Side-chain swaps in a minibinder directed at Regulator

The surface of Regulator covered by the binder comprised one face of a helix, the loop following it, and a neighbouring patch of strands and loops rich in nonpolar side chains. The binder was an 85-residue helical miniprotein. All structures and binding outcomes here were computed, with no affinity measurements behind them.

Target sequence: MTDDAIESRLRSNPFFAGLEPEDLPRLASRATWRTVPANGIVFEHGDRAGSFFLLCEGAIVIEVPAISGPSLEVQRLGPGDVLGWSWLIPPYRWSFQARAEGETALIEFDGEAVREECERDPVFGYRVLKRFSSLMSERLEAARLKMMEEWNPPGFA

Starting binder sequence: MKFKSSSELSYEERRERLKEILEMMLDKLEEFLEEELKEKGGLDSDEIFDFIDDLVKEYAKKYDLNDEEEEIIKIALLKYIAALV

Predicted complex (target, then binder):
Amino acid sequence: MTDDAIESRLRSNPFFAGLEPEDLPRLASRATWRTVPANGIVFEHGDRAGSFFLLCEGAIVIEVPAISGPSLEVQRLGPGDVLGWSWLIPPYRWSFQARAEGETALIEFDGEAVREECERDPVFGYRVLKRFSSLMSERLEAARLKMMEEWNPPGFA
Amino acid sequence: MKFKSSSELSYEERRERLKEILEMMLDKLEEFLEEELKEKGGLDSDEIFDFIDDLVKEYAKKYDLNDEEEEIIKIALLKYIAALV
């Protein structure tokens, strides 16, 4: 049963392990496995953000749609990374494109269903929102720190 | 190292100056994101990208940045925002 395998993956992932044990079956029941082929699109800029993801195998490249020329790669995600915050925040639309670099295995959560549960059960909702807010803050801090500590811009002279 | 007009700065001095400018711009971008969440309860990508574009233009004019420096800064701001994906 895919739900049992998904729940086991969540318990071992540092982000989801920060939730209460009773939260994990609720999230797992809202999730399915998804395989994306190499160069397959997970979501596009401007699409409705109705899902979030846990990357299990492979890699995802985050891209900005180019006004002219090719798309700009701005981030890479690997196994263990959680993908997607836009499902929680109005207007619930993706800001970037996500593309699988190689064949990639994801756990895809029904974000609309999860958000509805957060509204019906505010204690659960608080725990989910707090966890995602903390990860968002941690990612922003890490990105800034890395950028400043590894400052070496290309083609500058 | 001496601080001089931008035309007299060494490669290393221009690189470090650009880093300081980026830090100021990241502060402004973080402030914008916080205000958007507080005022609108959300983050609209079109508004974020417009803000970045305006911020880059403002700082490029203020600090006399060349095209390459503008591109470096814009890409850095976009990479920062991508952490929110």

Each step was compared with the parent sequence, meaning the best design up to that point. Swapped residues always belong to the binder, and the partners they contact belong to the target.

Step 1. In p.Lys19Arg + p.Glu30Asn + p.Glu69Arg, the original lysine had hydrogen-bonded to the backbone of target Met148, Glu30 had formed a salt bridge with Arg144, and Glu69 had rested on Phe156. The variant's predicted interaction lost strength against the parent sequence. Arg19 still lay against Met148 and Trp151, but the hydrogen bond, salt bridge and position 69 contact with Phe156 were gone, any of which could have mattered.

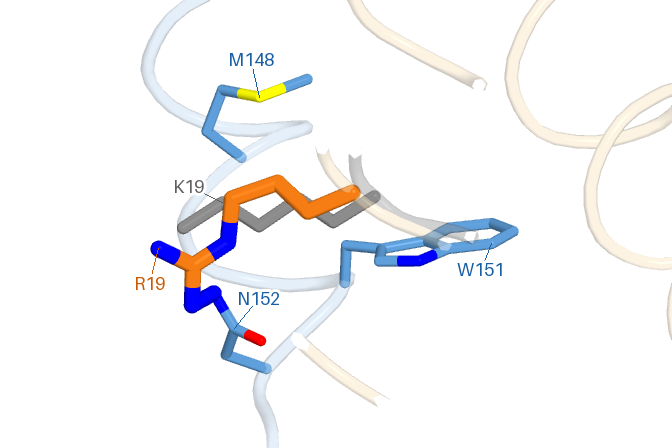
Binder p.Lys19Arg beside target Met148, Trp151 and Asn152, with the old side chain gray, the new one orange and target residues blue. Dashes in these pictures mark polar contacts in a single prediction; the text goes by what most predictions agree on, which may be fewer bonds.

Step 2. The swaps p.Tyr11Trp + p.Glu30Ile + p.Lys79Glu replaced residues contacting target Phe156, Arg144 and Val74, respectively. They lowered predicted affinity sharply. Trp11 and Glu79 retained their partners, but Ile30 could not pair with Arg144, and binder Arg15 and Glu23 lost backbone hydrogen bonds. Removing one acid and reversing the charge at 79 may both have been costly.

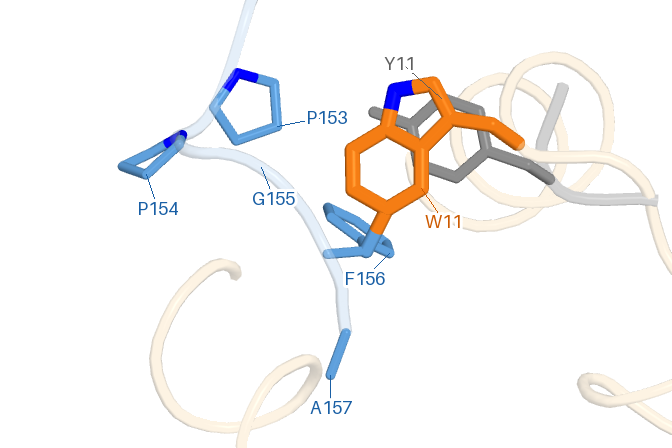
Binder p.Tyr11Trp near target Pro153, Phe156 and Ala157.

Step 3. Before p.Glu23Ser + p.Met25Leu + p.Ser45Gly, Glu23 had touched target Arg144 and Met148, Met25 had no stable partner, and Ser45 had met Ser95. In this binder, the swaps left predicted binding essentially unaltered, and the parent sequence was retained. Ser23 exchanged Met148 packing for another hydrogen bond to Arg144. Gly45 only grazed Ser95, while binder Asp46 gained a hydrogen bond to target His45, so gains and losses may have cancelled.

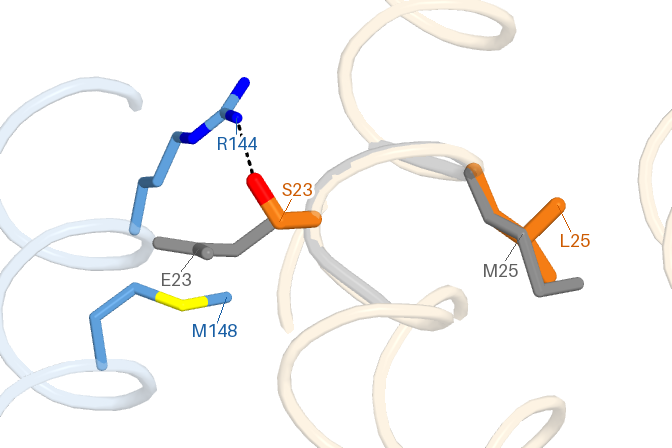
Binder p.Glu23Ser + p.Met25Leu with target Arg144 and Met148.

Step 4. The set p.Arg15Leu + p.Asp44Met + p.Lys79Phe changed residues lying against target Trp151, Pro153 and Phe156 (Arg15), Pro91 (Asp44) and Val74 (Lys79). The modelled interaction was much weaker than that of the parent sequence. All these contacts survived, and Phe79 added Met147, so the contacts did not explain the decline. Replacing three charged side chains with nonpolar ones may have carried a cost of its own.

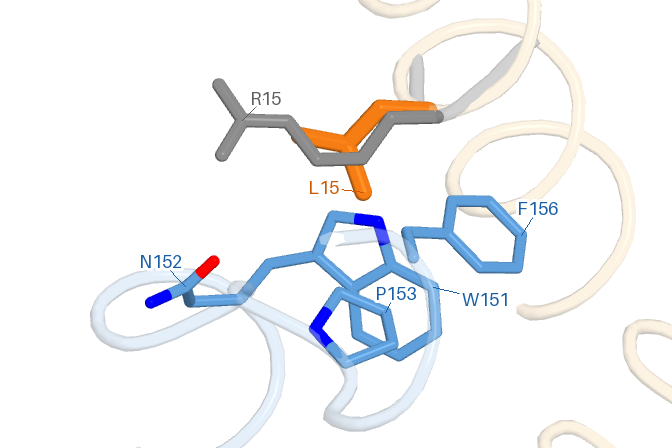
Binder p.Arg15Leu beside target Trp151, Pro153 and Phe156.

Step 5. In p.Leu22Ile + p.Leu78Gln + p.Lys79Leu, Leu22 had nestled among target Met147, Met148 and Trp151, Leu78 had skimmed the patch around Val74 and Phe96, and Lys79 had touched Val74. The swaps greatly lowered predicted affinity. No reliable bound arrangement emerged, leaving the new contacts unknown. A polar glutamine may have suited that nonpolar patch poorly, although either other swap could have been responsible.

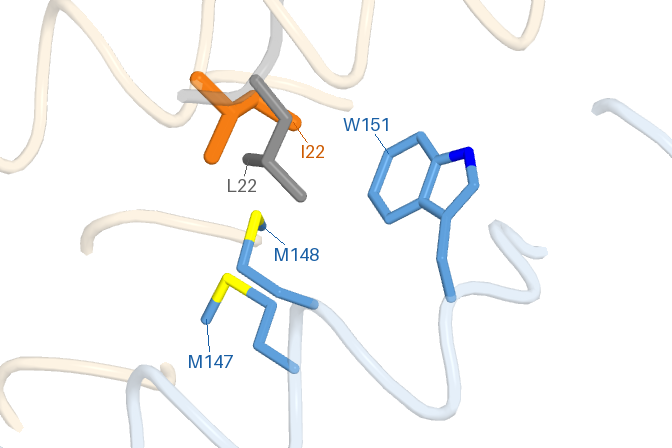
Binder p.Leu22Ile with target Met147, Met148 and Trp151.

Step 6. Next came p.Leu43Met + p.Ser45Ala + p.Lys79Gln, at positions contacting target Ile89 and Pro90, Ser95, and Val74, respectively. Predicted binding was strongly reduced. The new residues kept those partners and Met43 added Trp85, but the distant binder Arg15 lost its hold on target Trp151. Local contacts offered little explanation, although every variant lacking Lys79 had so far fared badly.

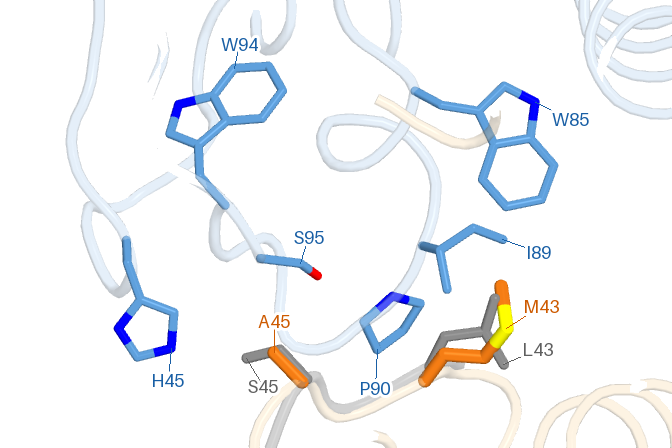
Binder p.Leu43Met + p.Ser45Ala near target Trp85, Ile89, Pro90 and Ser95.

Step 7. Before p.Leu18Phe + p.Leu43Val + p.Val85Thr, Leu18 had touched target Trp151 and Phe156, and Leu43 had touched Ile89. Binder Val85 had sat among target Phe43, Ile62, Leu83 and Phe96, with backbone hydrogen bonds to Gly84 and Trp85. The predicted interaction lost much of its strength. Phe18 gave up Phe156, the shorter Val43 no longer reached Ile89, and Thr85 kept only Phe43 and Ile62. Threonine resembles valine in shape, but its hydroxyl probably suited this greasy pocket less well.

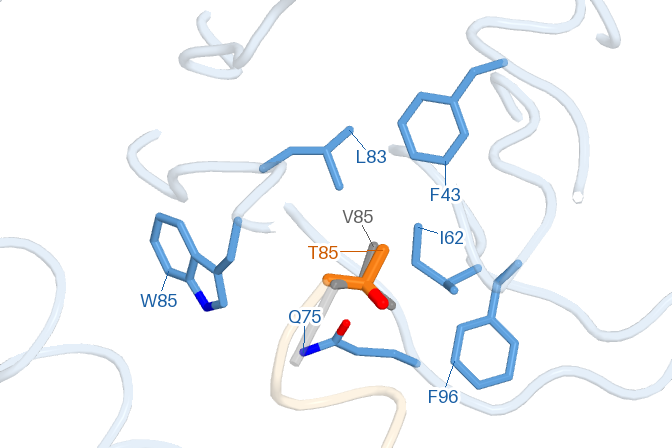
Binder p.Val85Thr among target Phe43, Ile62, Leu83 and Phe96.

Step 8. The swaps p.Arg15Lys + p.Glu30Met + p.Ala82Val altered the arginine beside target Trp151, an acid paired with Arg144, and an alanine against Val74 and Phe96. Together they lowered computed affinity. Lys15 kept its backbone hydrogen bond to Trp151 but stopped packing against it, and Val82 added Ile62 and Gln75. Met30 formed no salt bridge, a plausible cause shared with both earlier replacements of Glu30.

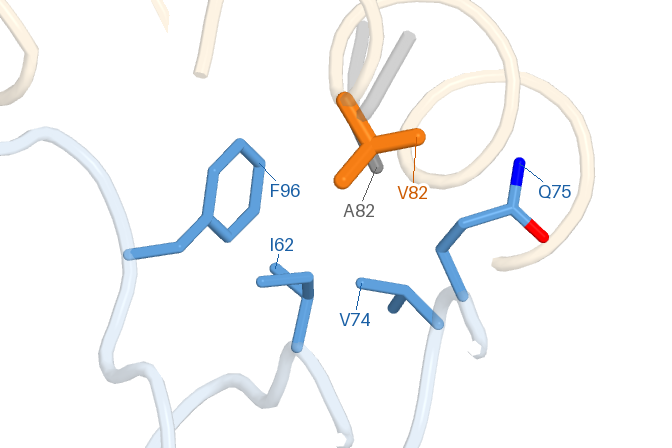
Binder p.Ala82Val with target Ile62, Val74, Gln75 and Phe96.

Step 9. In p.Lys19Leu + p.Ala76Asn + p.Tyr80Arg, Lys19 had bonded to the backbone of target Met148, Ala76 had touched Met147, and Tyr80 had covered Leu140 and Arg144. In this binder, the swaps cut predicted binding severely. Leu19 could not make that hydrogen bond, and polar Asn76 merely brushed Met147 and Trp151. Arg80 kept the tyrosine's partners but placed a positive charge beside Arg144, which was probably unfavorable.

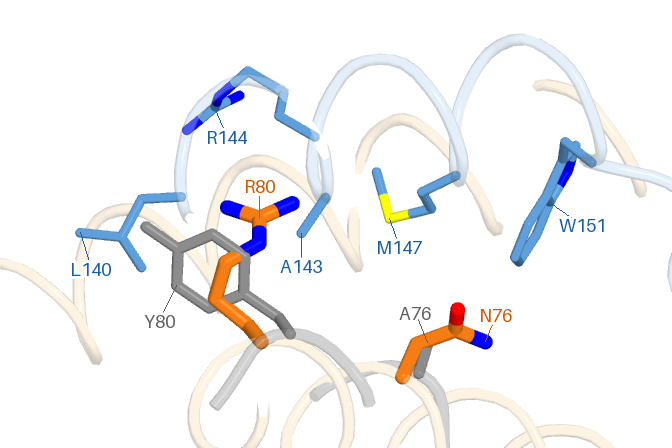
Binder p.Tyr80Arg + p.Ala76Asn beside target Leu140, Arg144, Met147 and Trp151.

Step 10. The set p.Lys79Tyr + p.Tyr80Val + p.Ala82Phe fell within the binder's third helix, where the old residues had faced target Val74, Leu140 with Arg144, and Val74 with Phe96, respectively. The predicted interaction was far weaker than that of the parent sequence, and the complex could not be modelled with confidence. Phenylalanine may have overfilled an alanine-sized space, but the loss of Lys79 and Tyr80 prevented attribution.

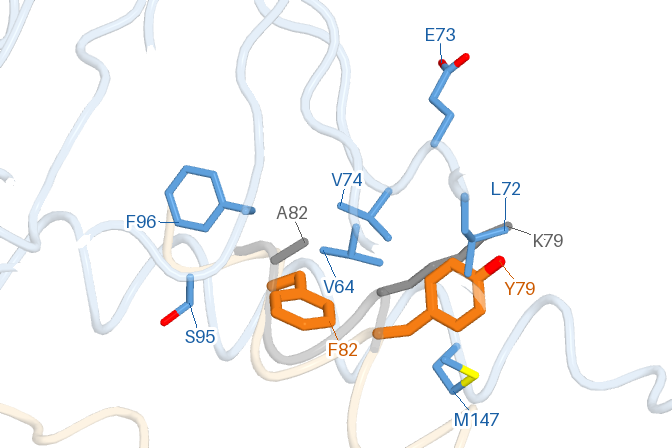
Binder p.Ala82Phe + p.Lys79Tyr near target Leu72, Val74, Phe96 and Met147.

Step 11. Before p.Arg15Lys + p.Ser45Gly + p.Leu78Ile, Arg15 had contacted target Trp151, Pro153 and Phe156, Ser45 had met Ser95, and Leu78 had only skirted the strands. The swaps raised predicted affinity, and all three entered the parent sequence. Ile78 settled against Val74 and Phe96. As in earlier steps, Lys15 shed its Trp151 packing, and Gly45 was accompanied by a hydrogen bond from binder Asp46 to target His45. The closer fit of branched isoleucine was a plausible contributor, though it was not tested alone.

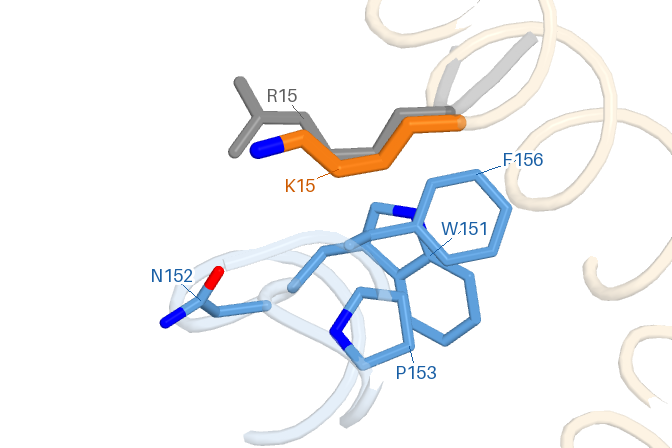
Binder p.Arg15Lys beside target Trp151, Pro153 and Phe156.

Step 12. The swaps p.Asp27Asn + p.Ala76Pro + p.Lys79Arg replaced a salt-bridge partner of target Arg144 and residues touching Met147 and Val74. Predicted binding dropped steeply. Asn27 held Arg144 by a hydrogen bond only, Pro76 added Trp151, and Arg79 bonded to the backbone of Glu73. These additions were perhaps outweighed by the lost charge pair and by strain from a proline within a helix.

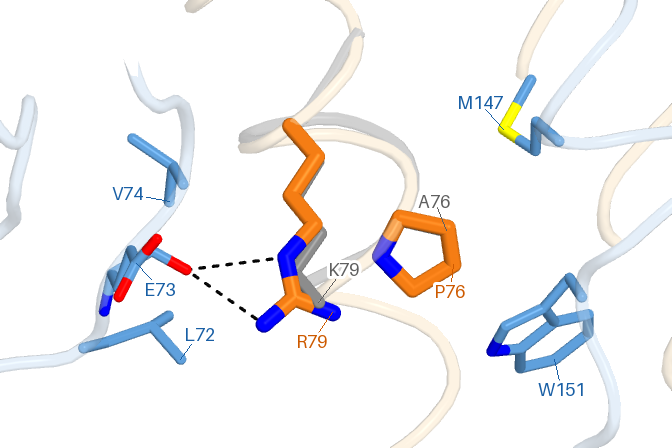
Binder p.Lys79Arg + p.Ala76Pro with target Glu73, Val74, Met147 and Trp151.

Step 13. In p.Glu23Asp + p.Ala76Tyr + p.Leu84Pro, Glu23 had contacted target Arg144 and Met148, Ala76 had reached only Met147, and Leu84 had touched Trp85, Met136 and Leu140. The predicted interaction gained strength over the parent sequence, and the three swaps were carried forward. Asp23 added a salt bridge to Arg144, and the ring of Tyr76 spanned Met147, Trp151 and Pro153. Pro84, in the binder's terminal loop, kept Met136 and Leu140 while its backbone hydrogen bond moved from Trp85 to Arg139. Charge pairing, broader packing and a stiffer loop could each have helped.

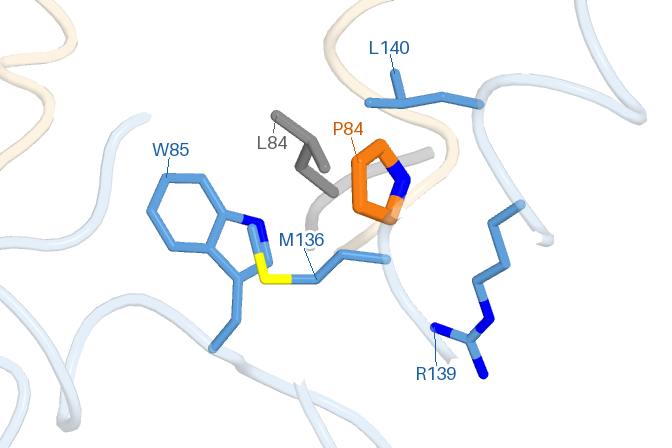
Binder p.Leu84Pro among target Trp85, Met136, Arg139 and Leu140.

Step 14. Before p.Gly45Leu + p.Glu68Gln + p.Tyr80Leu, Gly45 had grazed target Ser95, Glu68 had brushed Gly155 to Ala157, and Tyr80 had covered Leu140, Arg144 and Met147. The swaps lowered modelled affinity. Leu45 pressed on Ser95 and Gln68 bonded to the Gly155 backbone, but Leu80 missed Met147. Binder Leu43, Asp44 and Phe49 also lost packing contacts, suggesting that bulk at 45 had displaced its neighbours.

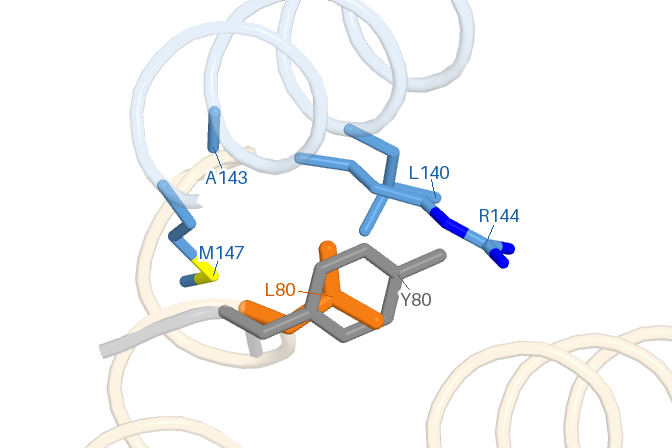
Binder p.Tyr80Leu beside target Leu140, Arg144 and Met147.

Step 15. The set p.Asp23Arg + p.Ile72Arg + p.Val85Lys changed an acid paired with target Arg144, a residue lightly touching Pro153 and Pro154, and the valine against Ile62 and Phe96. In this binder, predicted binding fell sharply, and no dependable complex was obtained. Arg23 would be expected to repel Arg144, and Lys85 to bring charge into a nonpolar pocket, but neither effect could be confirmed.

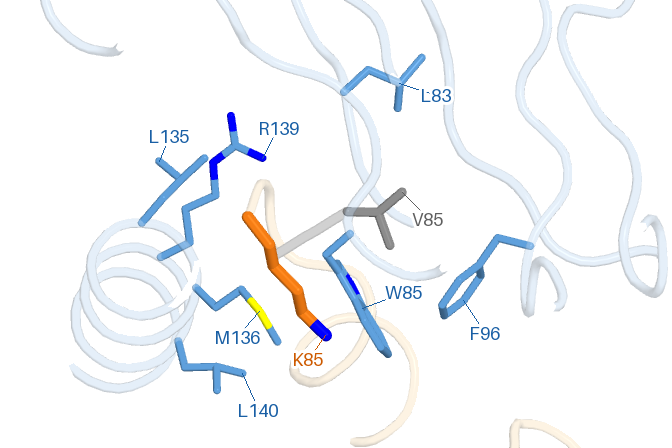
Binder p.Val85Lys, with the variant laid onto the earlier design's pose, near target Leu83, Trp85, Phe96 and Arg139.

The best design overall was that of step 13, which had a confidently modelled interface and better predicted binding than the starting binder. It carried p.Arg15Lys + p.Glu23Asp + p.Ser45Gly + p.Ala76Tyr + p.Leu78Ile + p.Leu84Pro.

Final binder sequence: MKFKSSSELSYEERKERLKEILDMMLDKLEEFLEEELKEKGGLDGDEIFDFIDDLVKEYAKKYDLNDEEEEIIKIYLIKYIAAPV

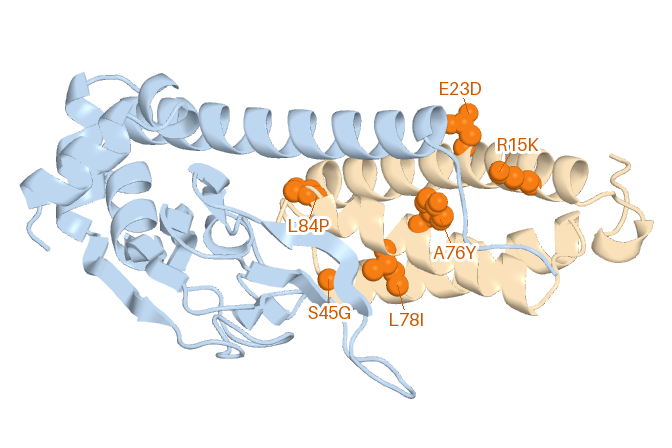
The whole final complex, with the target pale blue, the binder pale orange and side chains differing from the start as orange spheres.

Because swaps were always made in groups, the preferences at single positions remained inferences. The predictions favored acids at binder positions 23, 27 and 30 around target Arg144, and a lysine at 19 bonding to the Met148 backbone. Along the target's helix and following loop, they favored leucines at 18 and 22 and tyrosines at 76 and 80, together covering Leu140, Met147, Met148, Trp151 and Phe156. On the patch around target Ile62, Val74 and Phe96, they favored compact nonpolar residues: binder Ile78, Ala82 and Val85. The preferred design also had Lys15 beside target Trp151, Leu43 against Ile89, Pro84 against Met136 and Leu140, and a small residue at 45.

The predictions disfavored removing those acids, placing positive charge near target Arg144, introducing polar groups at binder 78 or 85, and adding bulk at 45 or 82. They also favored keeping binder Lys79, since every variant that replaced it fared far worse, although its contact with target Val74 did not explain why.